# Redesigning a Nanobody Against a DUF3263 Domain-Containing Protein

Target, a DUF3263 domain-containing protein from *Rhodococcus*: MNAEERAMLELARIWAPYGGARPGDILVEFGISPAMFYARITRLLRTIAIRNMPLAERHLIQENAARYSVSPVSM

Starting binder, a nanobody, numbered sequentially along the chain: QVQLQESGGGVVGPGGSLRLACAFSGRFSRLVKMAWFRQTPGEERDFVAAISSRNGGTSYGDFVEGRFTITRDNAKNTVNLQMNFLKPEDTADYYCAAVDRLSSYSFEMYWGQGTQVTVSS

Co-folded model of the target and the binder:
Amino acid sequence: MNAEERAMLELARIWAPYGGARPGDILVEFGISPAMFYARITRLLRTIAIRNMPLAERHLIQENAARYSVSPVSM
Amino acid sequence: QVQLQESGGGVVGPGGSLRLACAFSGRFSRLVKMAWFRQTPGEERDFVAAISSRNGGTSYGDFVEGRFTITRDNAKNTVNLQMNFLKPEDTADYYCAAVDRLSSYSFEMYWGQGTQVTVSS
Repeated sequence: MNAEERAMLELARIWAPYGGARPGDILVEFGISPAMFYARITRLLRTIAIRNMPLAERHLIQENAARYSVSPVSM
Repeated sequence: QVQLQESGGGVVGPGGSLRLACAFSGRFSRLVKMAWFRQTPGEERDFVAAISSRNGGTSYGDFVEGRFTITRDNAKNTVNLQMNFLKPEDTADYYCAAVDRLSSYSFEMYWGQGTQVTVSS
């Protein structure tokens, strides 16, 4: 996991209990949309590199990511 | 060391207004955002409002419904929360927070001690 990916994950973690990272912070810090940010976070959470993350914290981040999931039409 | 100190809490009737202030000082690595949260006993802290240190962009929790305004005074190192049309549901401890970027891969969130807002019906 590179330095940018670590910073993205850390921002998601500190905001996880509070509804997720703010779009303005995501834009300023990483230059991407909230949807792209959380898509990358979801990918990171599925890798072996993510260790010892409490299950509750992982679920909160996944709930925050769902805010930016694809529309129901694609179901 | 970072210090955040809230003020302006108190008791007000429904429909009333209060203005909270947060004085911040100390050495930030890279201050990203100042924010307000609130907490009632037995509940987790809930997001109220935030303001970006870089561009002044703001965001608000859904329950705010346009009633609160966050502003920053860079000259005084303060962040203010103007709270209008207060409801009993707004009764809580209000906390100031700062989001600091410590390194290329880490952030930290600093908290004040809180100020009580009571909206009595």

Every structure and every effect below is computed, not measured: a structure prediction model scores the interface of each variant, and comparing those scores gives the outcome.

## 1. F107L

F107 sits in the binder's CDR3, where it packs against the target's A7, E10, L11, E29 and F30. The mutation replaces its aromatic ring with a smaller, branched aliphatic chain.

F107L is predicted to weaken binding, and by a large margin. The model finds no reliable placement for L107, so its new contacts cannot be read. The likely reason is the lost ring, which had filled a mostly nonpolar pocket. F107 stays in the reference.

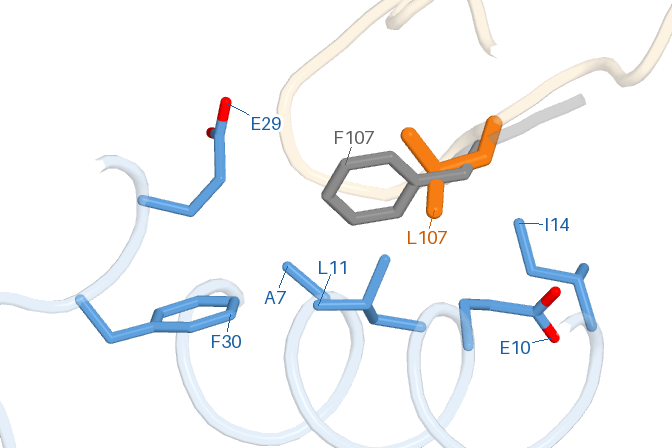
Close-up of F107L laid onto the earlier design's pose, with the old side chain gray, the new one orange and target residues A7, E10, L11, I14, E29 and F30 blue. The close-ups each come from a single predicted structure, whose polar contacts are dashed; the text goes by what most predictions agree on, which may be fewer bonds.

## 2. R30Y + F107Y

R30, in CDR1, forms a salt bridge with the target's E29. F107 fills the pocket described above. Both become tyrosine.

R30Y + F107Y, compared with the reference, is predicted to reduce affinity for the target severely. Neither tyrosine is placed with confidence. Tyrosine carries no positive charge to pair with E29, which may contribute, but the two mutations arrive together and the loss cannot be divided between them. The reference is unchanged.

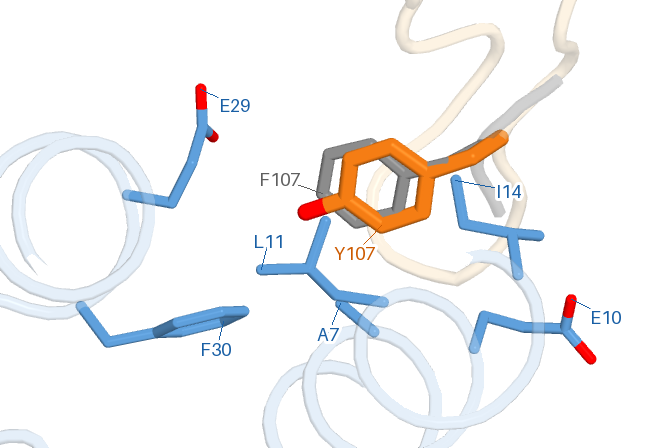
Close-up of F107Y laid onto the earlier design's pose, with target residues A7, E10, L11, I14, E29 and F30.

## 3. V32F + V99M

V32, in CDR1, packs on the target's D25. V99, in CDR3, packs on W15. Both mutations install larger nonpolar side chains.

Following V32F + V99M, the target is predicted to be bound far worse than by the reference. The model is unsure where either new residue goes. Extra bulk at two places may be hard to accommodate, though this round cannot say which one matters. Both valines remain.

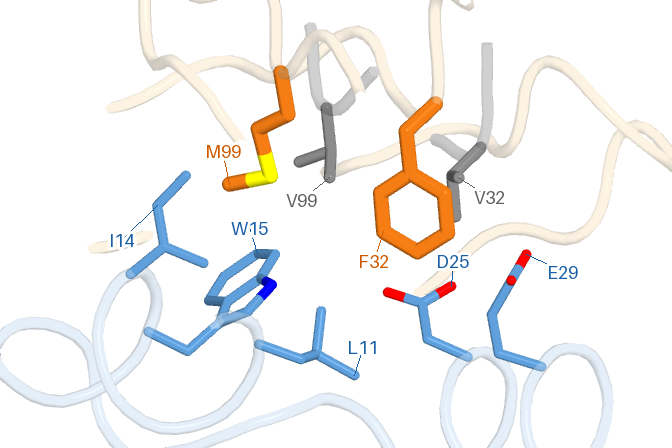
Close-up of V32F and V99M, with target residues L11, I14, W15, D25 and E29.

## 4. S59Q

S59 lies in CDR2 and makes no steady contact with the target. Glutamine is also polar and uncharged, but longer.

The predicted binding outcome for S59Q, with the reference as the point of comparison, is a loss, plain rather than large. Q59 has no dependable position, and since S59 had no steady contact to lose, the contacts do not explain the result. S59 is kept.

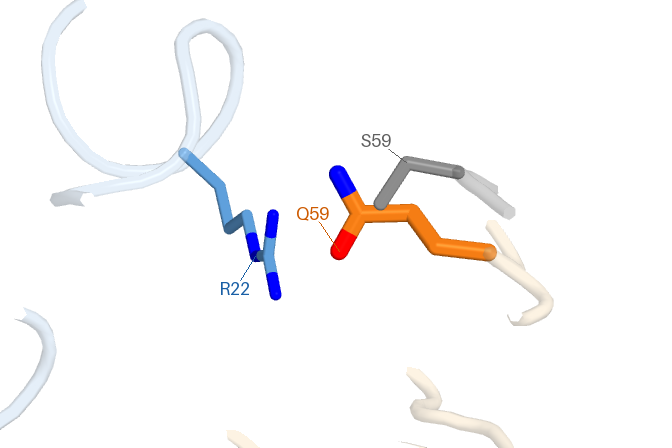
Close-up of S59Q, with target residue R22.

## 5. M109R

M109, in CDR3, packs on the target's W15. The mutation exchanges a flexible nonpolar side chain for a long, positively charged one.

The M109R variant's predicted binding to the target falls far short of the reference. R109 is not confidently placed. A plausible reason is that a charged group is a poor substitute for a nonpolar one beside tryptophan. M109 stays.

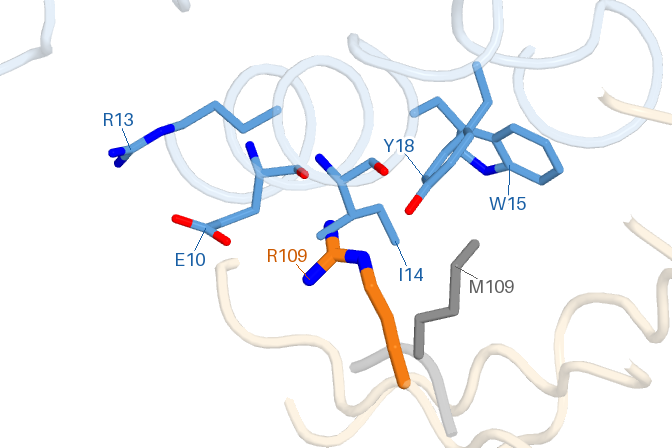
Close-up of M109R laid onto the earlier design's pose, with target residues E10, R13, I14, W15 and Y18.

## 6. K33N

K33, in CDR1, packs on the target's R22 and D25 and forms a salt bridge with D25. Asparagine is shorter and has no charge.

The binder is altered by K33N. Its grip on the target is thereby tightened, by a large margin in the model's estimate. N33 packs on D25 and hydrogen-bonds to it. Elsewhere, the binder's A50 now packs on R22 and its N55 on V28. Removing a positive charge from beside the target's own R22 may outweigh the lost salt bridge. N33 enters the reference.

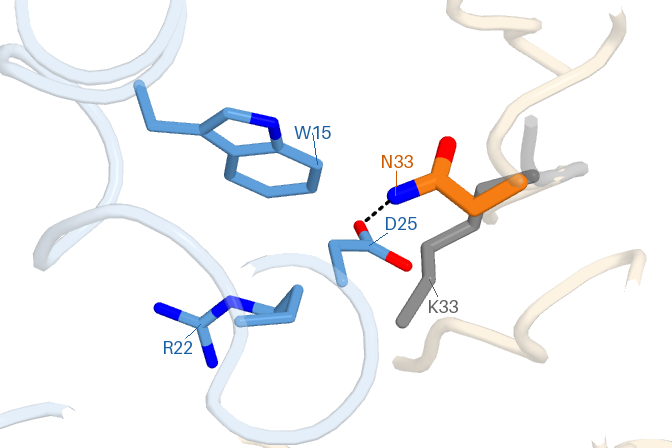
Close-up of K33N, with target residues W15, R22 and D25.

## 7. N33T + F107N

N33 holds D25 by a hydrogen bond and packing. F107 now reaches the target's I14 as well as A7, E10, L11, E29 and F30. The mutations put threonine at 33 and a small polar amide at 107.

N33T + F107N is predicted to weaken binding greatly. Neither new side chain is placed reliably. Asparagine offers little nonpolar surface to the 107 pocket, a likely problem, but the share due to N33T is unknown. The reference keeps N33 and F107.

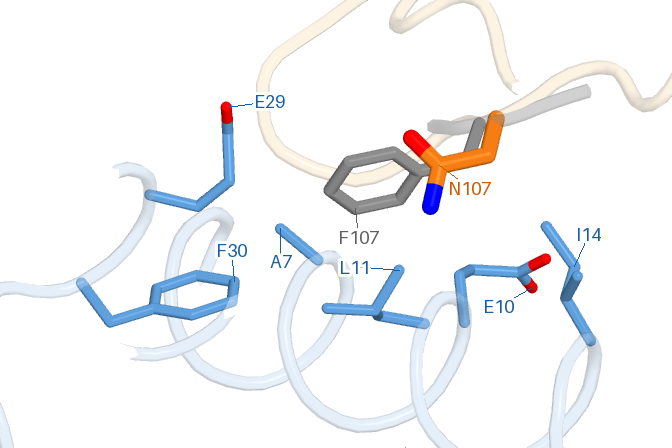
Close-up of F107N laid onto the earlier design's pose, with target residues A7, E10, L11, I14, E29 and F30.

## 8. R54E + Y105F

R54, in CDR2, packs on the target's V28. Y105, in CDR3, packs on A3 and R6. One mutation reverses a charge; the other removes only a hydroxyl group.

R54E + Y105F, compared with the reference, is predicted to reduce affinity for the target by a wide margin. Neither E54 nor F105 keeps a steady target contact, and the whole binder is modelled in a different pose. With everything shifted, the loss cannot be pinned on either residue. Both originals remain.

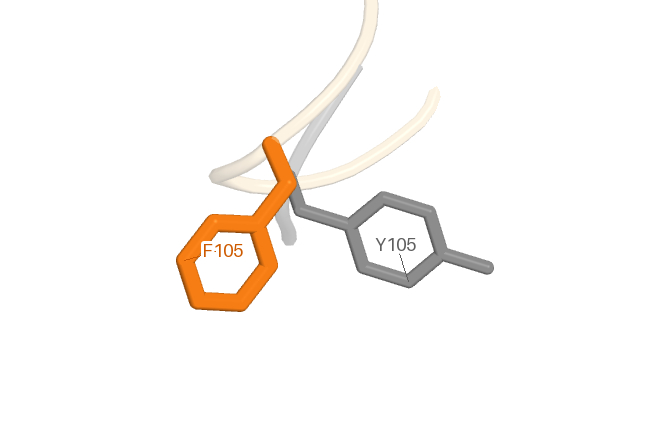
Close-up of Y105F, with the old binder laid onto the new pose and no target residue close enough to be drawn.

## 9. V32F

V32 now packs on both D25 and E29 of the target. This mutation tests phenylalanine there without a change at 99.

Following V32F, the target is predicted to be bound much worse than by the reference. F32 has no trustworthy placement. The larger ring may not fit beside the present neighbors, so V32 is retained.

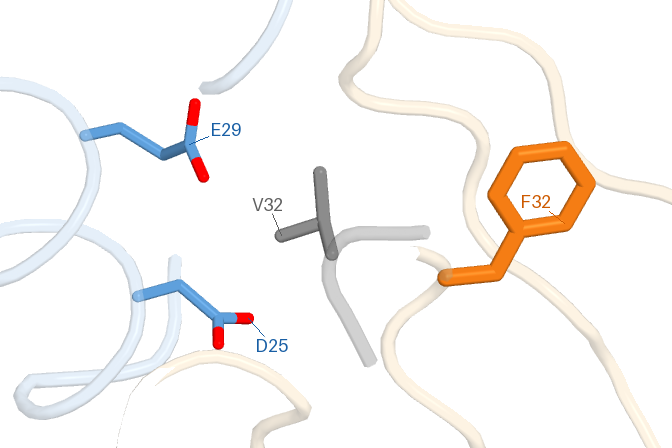
Close-up of V32F laid onto the earlier design's pose, with target residues D25 and E29.

## 10. V32L

The same valine, with the same contacts to D25 and E29, is exchanged for leucine, a smaller step up in size.

The predicted binding outcome for V32L, with the reference as the point of comparison, is a heavy loss. L32 is also left without a confident position. Even modest added bulk seems poorly tolerated in this setting. V32 stays.

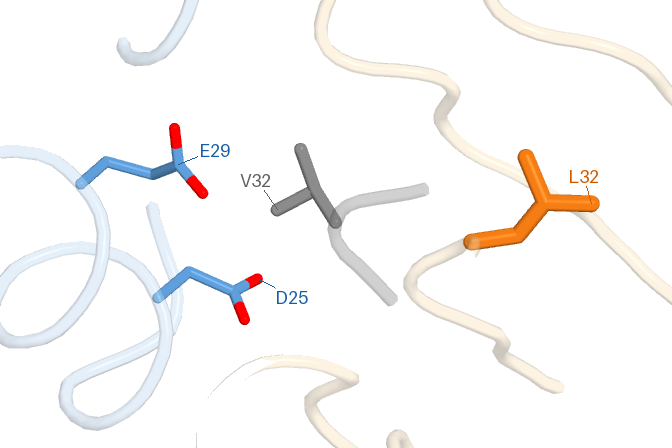
Close-up of V32L laid onto the earlier design's pose, with target residues D25 and E29.

## 11. S52Q

S52, in CDR2, makes only slight contact with the target's G24, D25 and V28. Glutamine keeps the polarity and adds length.

The S52Q variant's predicted binding to the target is far below the reference's. The model cannot settle Q52. A longer side chain may crowd this close approach. S52 remains.

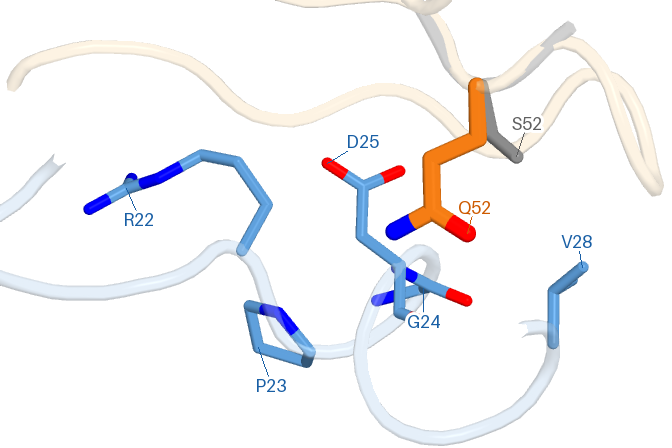
Close-up of S52Q laid onto the earlier design's pose, with target residues R22, P23, G24, D25 and V28.

## 12. S52R + F107M

S52 again has its light touch on G24, D25 and V28, while F107 fills its pocket. The mutations bring in a long, charged side chain and a flexible nonpolar one.

The binder is altered by S52R + F107M. Its grip on the target is thereby much loosened, according to the model. Neither newcomer is placed with confidence. Methionine is nonpolar but lacks the ring, which may matter, though the pair hides each mutation's share. The reference stands.

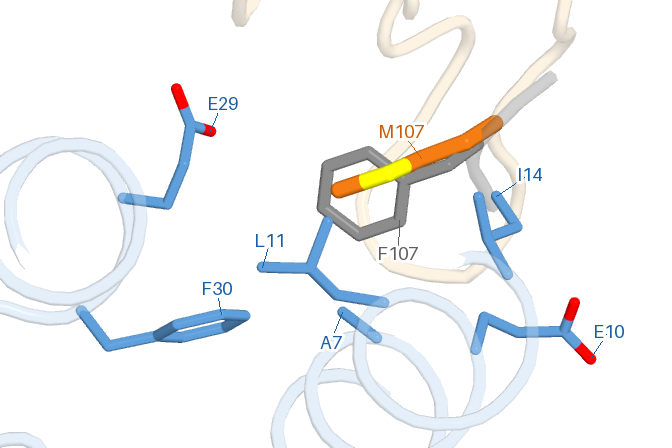
Close-up of F107M laid onto the earlier design's pose, with target residues A7, E10, L11, I14, E29 and F30.

## 13. F107Y

F107 packs on A7, E10, L11, I14, E29 and F30. Tyrosine keeps the ring and adds a hydroxyl, this time with no other mutation.

F107Y is predicted to weaken binding severely. Y107 still packs on E10, L11 and I14 but loses A7, E29 and F30, and the binder's M109 loses I14. The added polar group probably suits this pocket badly. F107 is kept.

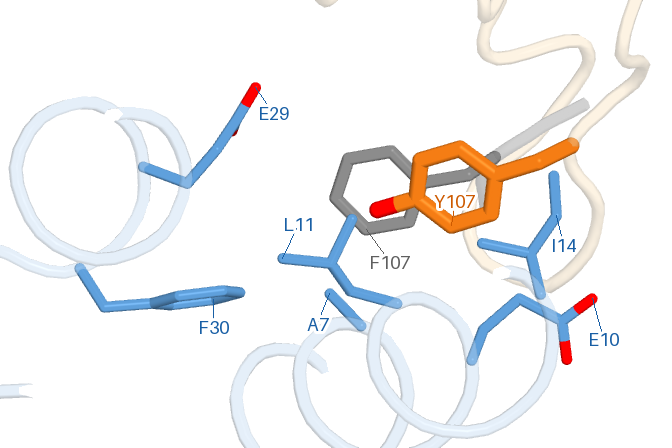
Close-up of F107Y, with target residues A7, E10, L11, I14, E29 and F30.

## 14. N33S + V99M

N33 packs on and hydrogen-bonds to D25; V99 packs on W15. The mutations shorten the first side chain and lengthen the second.

N33S + V99M, compared with the reference, is predicted to enhance affinity for the target, a plain gain. S33 keeps the hydrogen bond to D25, and M99 packs on L11 and D25 instead of W15, while N55 loses V28. Methionine's longer reach may help, but the pair shares the credit. Both mutations join the reference.

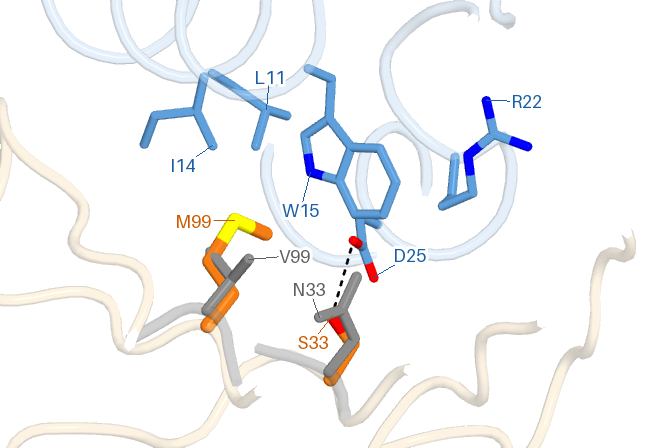
Close-up of V99M and N33S, with target residues L11, I14, W15, R22 and D25.

## 15. V32F + A50N

V32 packs on D25 and E29. A50, in CDR2, packs on R22. The mutations add an aromatic ring and a polar amide.

Following V32F + A50N, the target is predicted to be bound better than by the reference, again a plain gain. F32 packs on D25 and E29, while N50 packs on R22 and hydrogen-bonds to D25. S52 gains packing on G24 and hydrogen bonds to D25's side chain and backbone; M99 loses L11 and D25. The added polar contacts to D25 are a likely reason, though the two mutations are not separated. Both are carried forward.

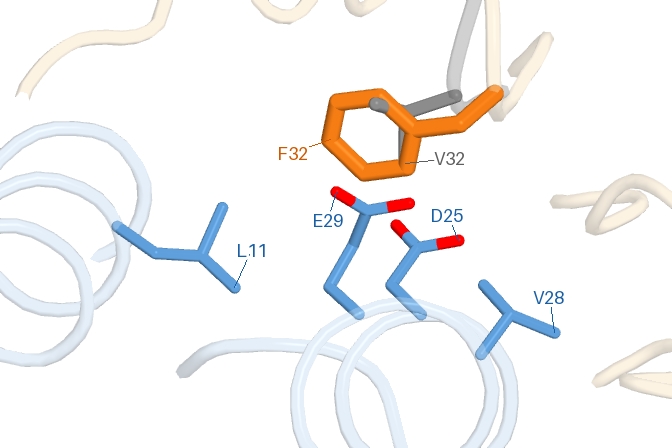
Close-up of V32F, with target residues L11, D25, V28 and E29.

## 16. S33I + S53R

S33 hydrogen-bonds to D25. S53, in CDR2, only grazes V28. The mutations introduce a bulky nonpolar side chain and a long charged one.

The predicted binding outcome for S33I + S53R, with the reference as the point of comparison, is a large loss. I33 packs on D25 but cannot hydrogen-bond to it through its side chain, and R53 finds no steady contact. F32 loses D25, and S52 loses G24 and its bond to D25's backbone, though M99 regains L11. Losing polar contact with D25 is a likely factor, with S53R's share unknown. Neither mutation is kept.

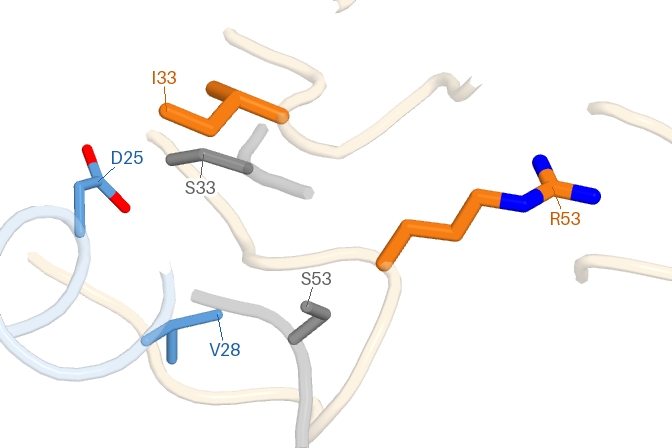
Close-up of S33I and S53R, with target residues D25 and V28.

## The final design

The best design is the reference from round 15, carrying V32F, K33S, A50N and V99M relative to the start. It is predicted to bind far better than the starting binder.

Final binder: QVQLQESGGGVVGPGGSLRLACAFSGRFSRLFSMAWFRQTPGEERDFVANISSRNGGTSYGDFVEGRFTITRDNAKNTVNLQMNFLKPEDTADYYCAAMDRLSSYSFEMYWGQGTQVTVSS

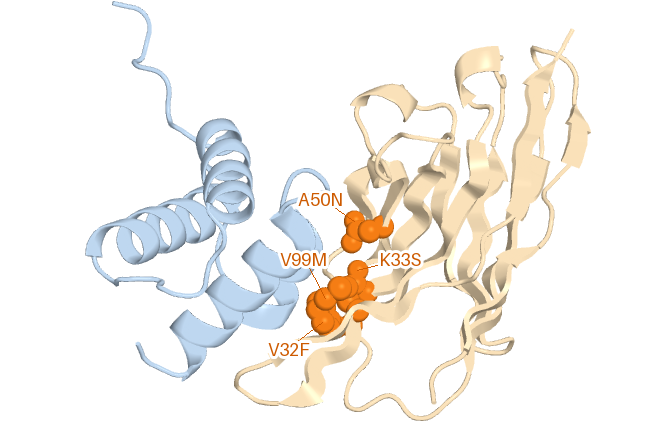
The whole final complex, with the target pale blue, the binder pale orange and the side chains that differ from the start shown as orange spheres.

## What this target wants from a binder

The predictions favor small, polar side chains around the target's D25. In the final model S33, N50 and S52 all hydrogen-bond to it. At 33, asparagine clearly beats lysine, and serine does well alongside V99M; isoleucine and threonine appear only in losing pairs. At 52, the longer glutamine is strongly disfavored.

Position 107 wants phenylalanine. Leucine and tyrosine each fail alone, and asparagine and methionine fail in pairs, which points to a pocket that needs a ring without a polar group. Nearby, 109 favors nonpolar methionine over arginine. At 99, methionine loses in one pair and wins in another, so its value depends on its surroundings.

So does that of phenylalanine at 32: it fails alone in an earlier reference, yet succeeds with A50N once S33 and M99 are present. A rejected mutation can merit a second try when its neighbors change.

For E29, the model keeps positive charge at R30 and R101, though R101 is never varied and R30 only in a pair. Y105, which packs on A3 and R6, is likewise untested alone. What to avoid, on these predictions, is extra length at 52 or 59, charge at 109, and anything but phenylalanine at 107.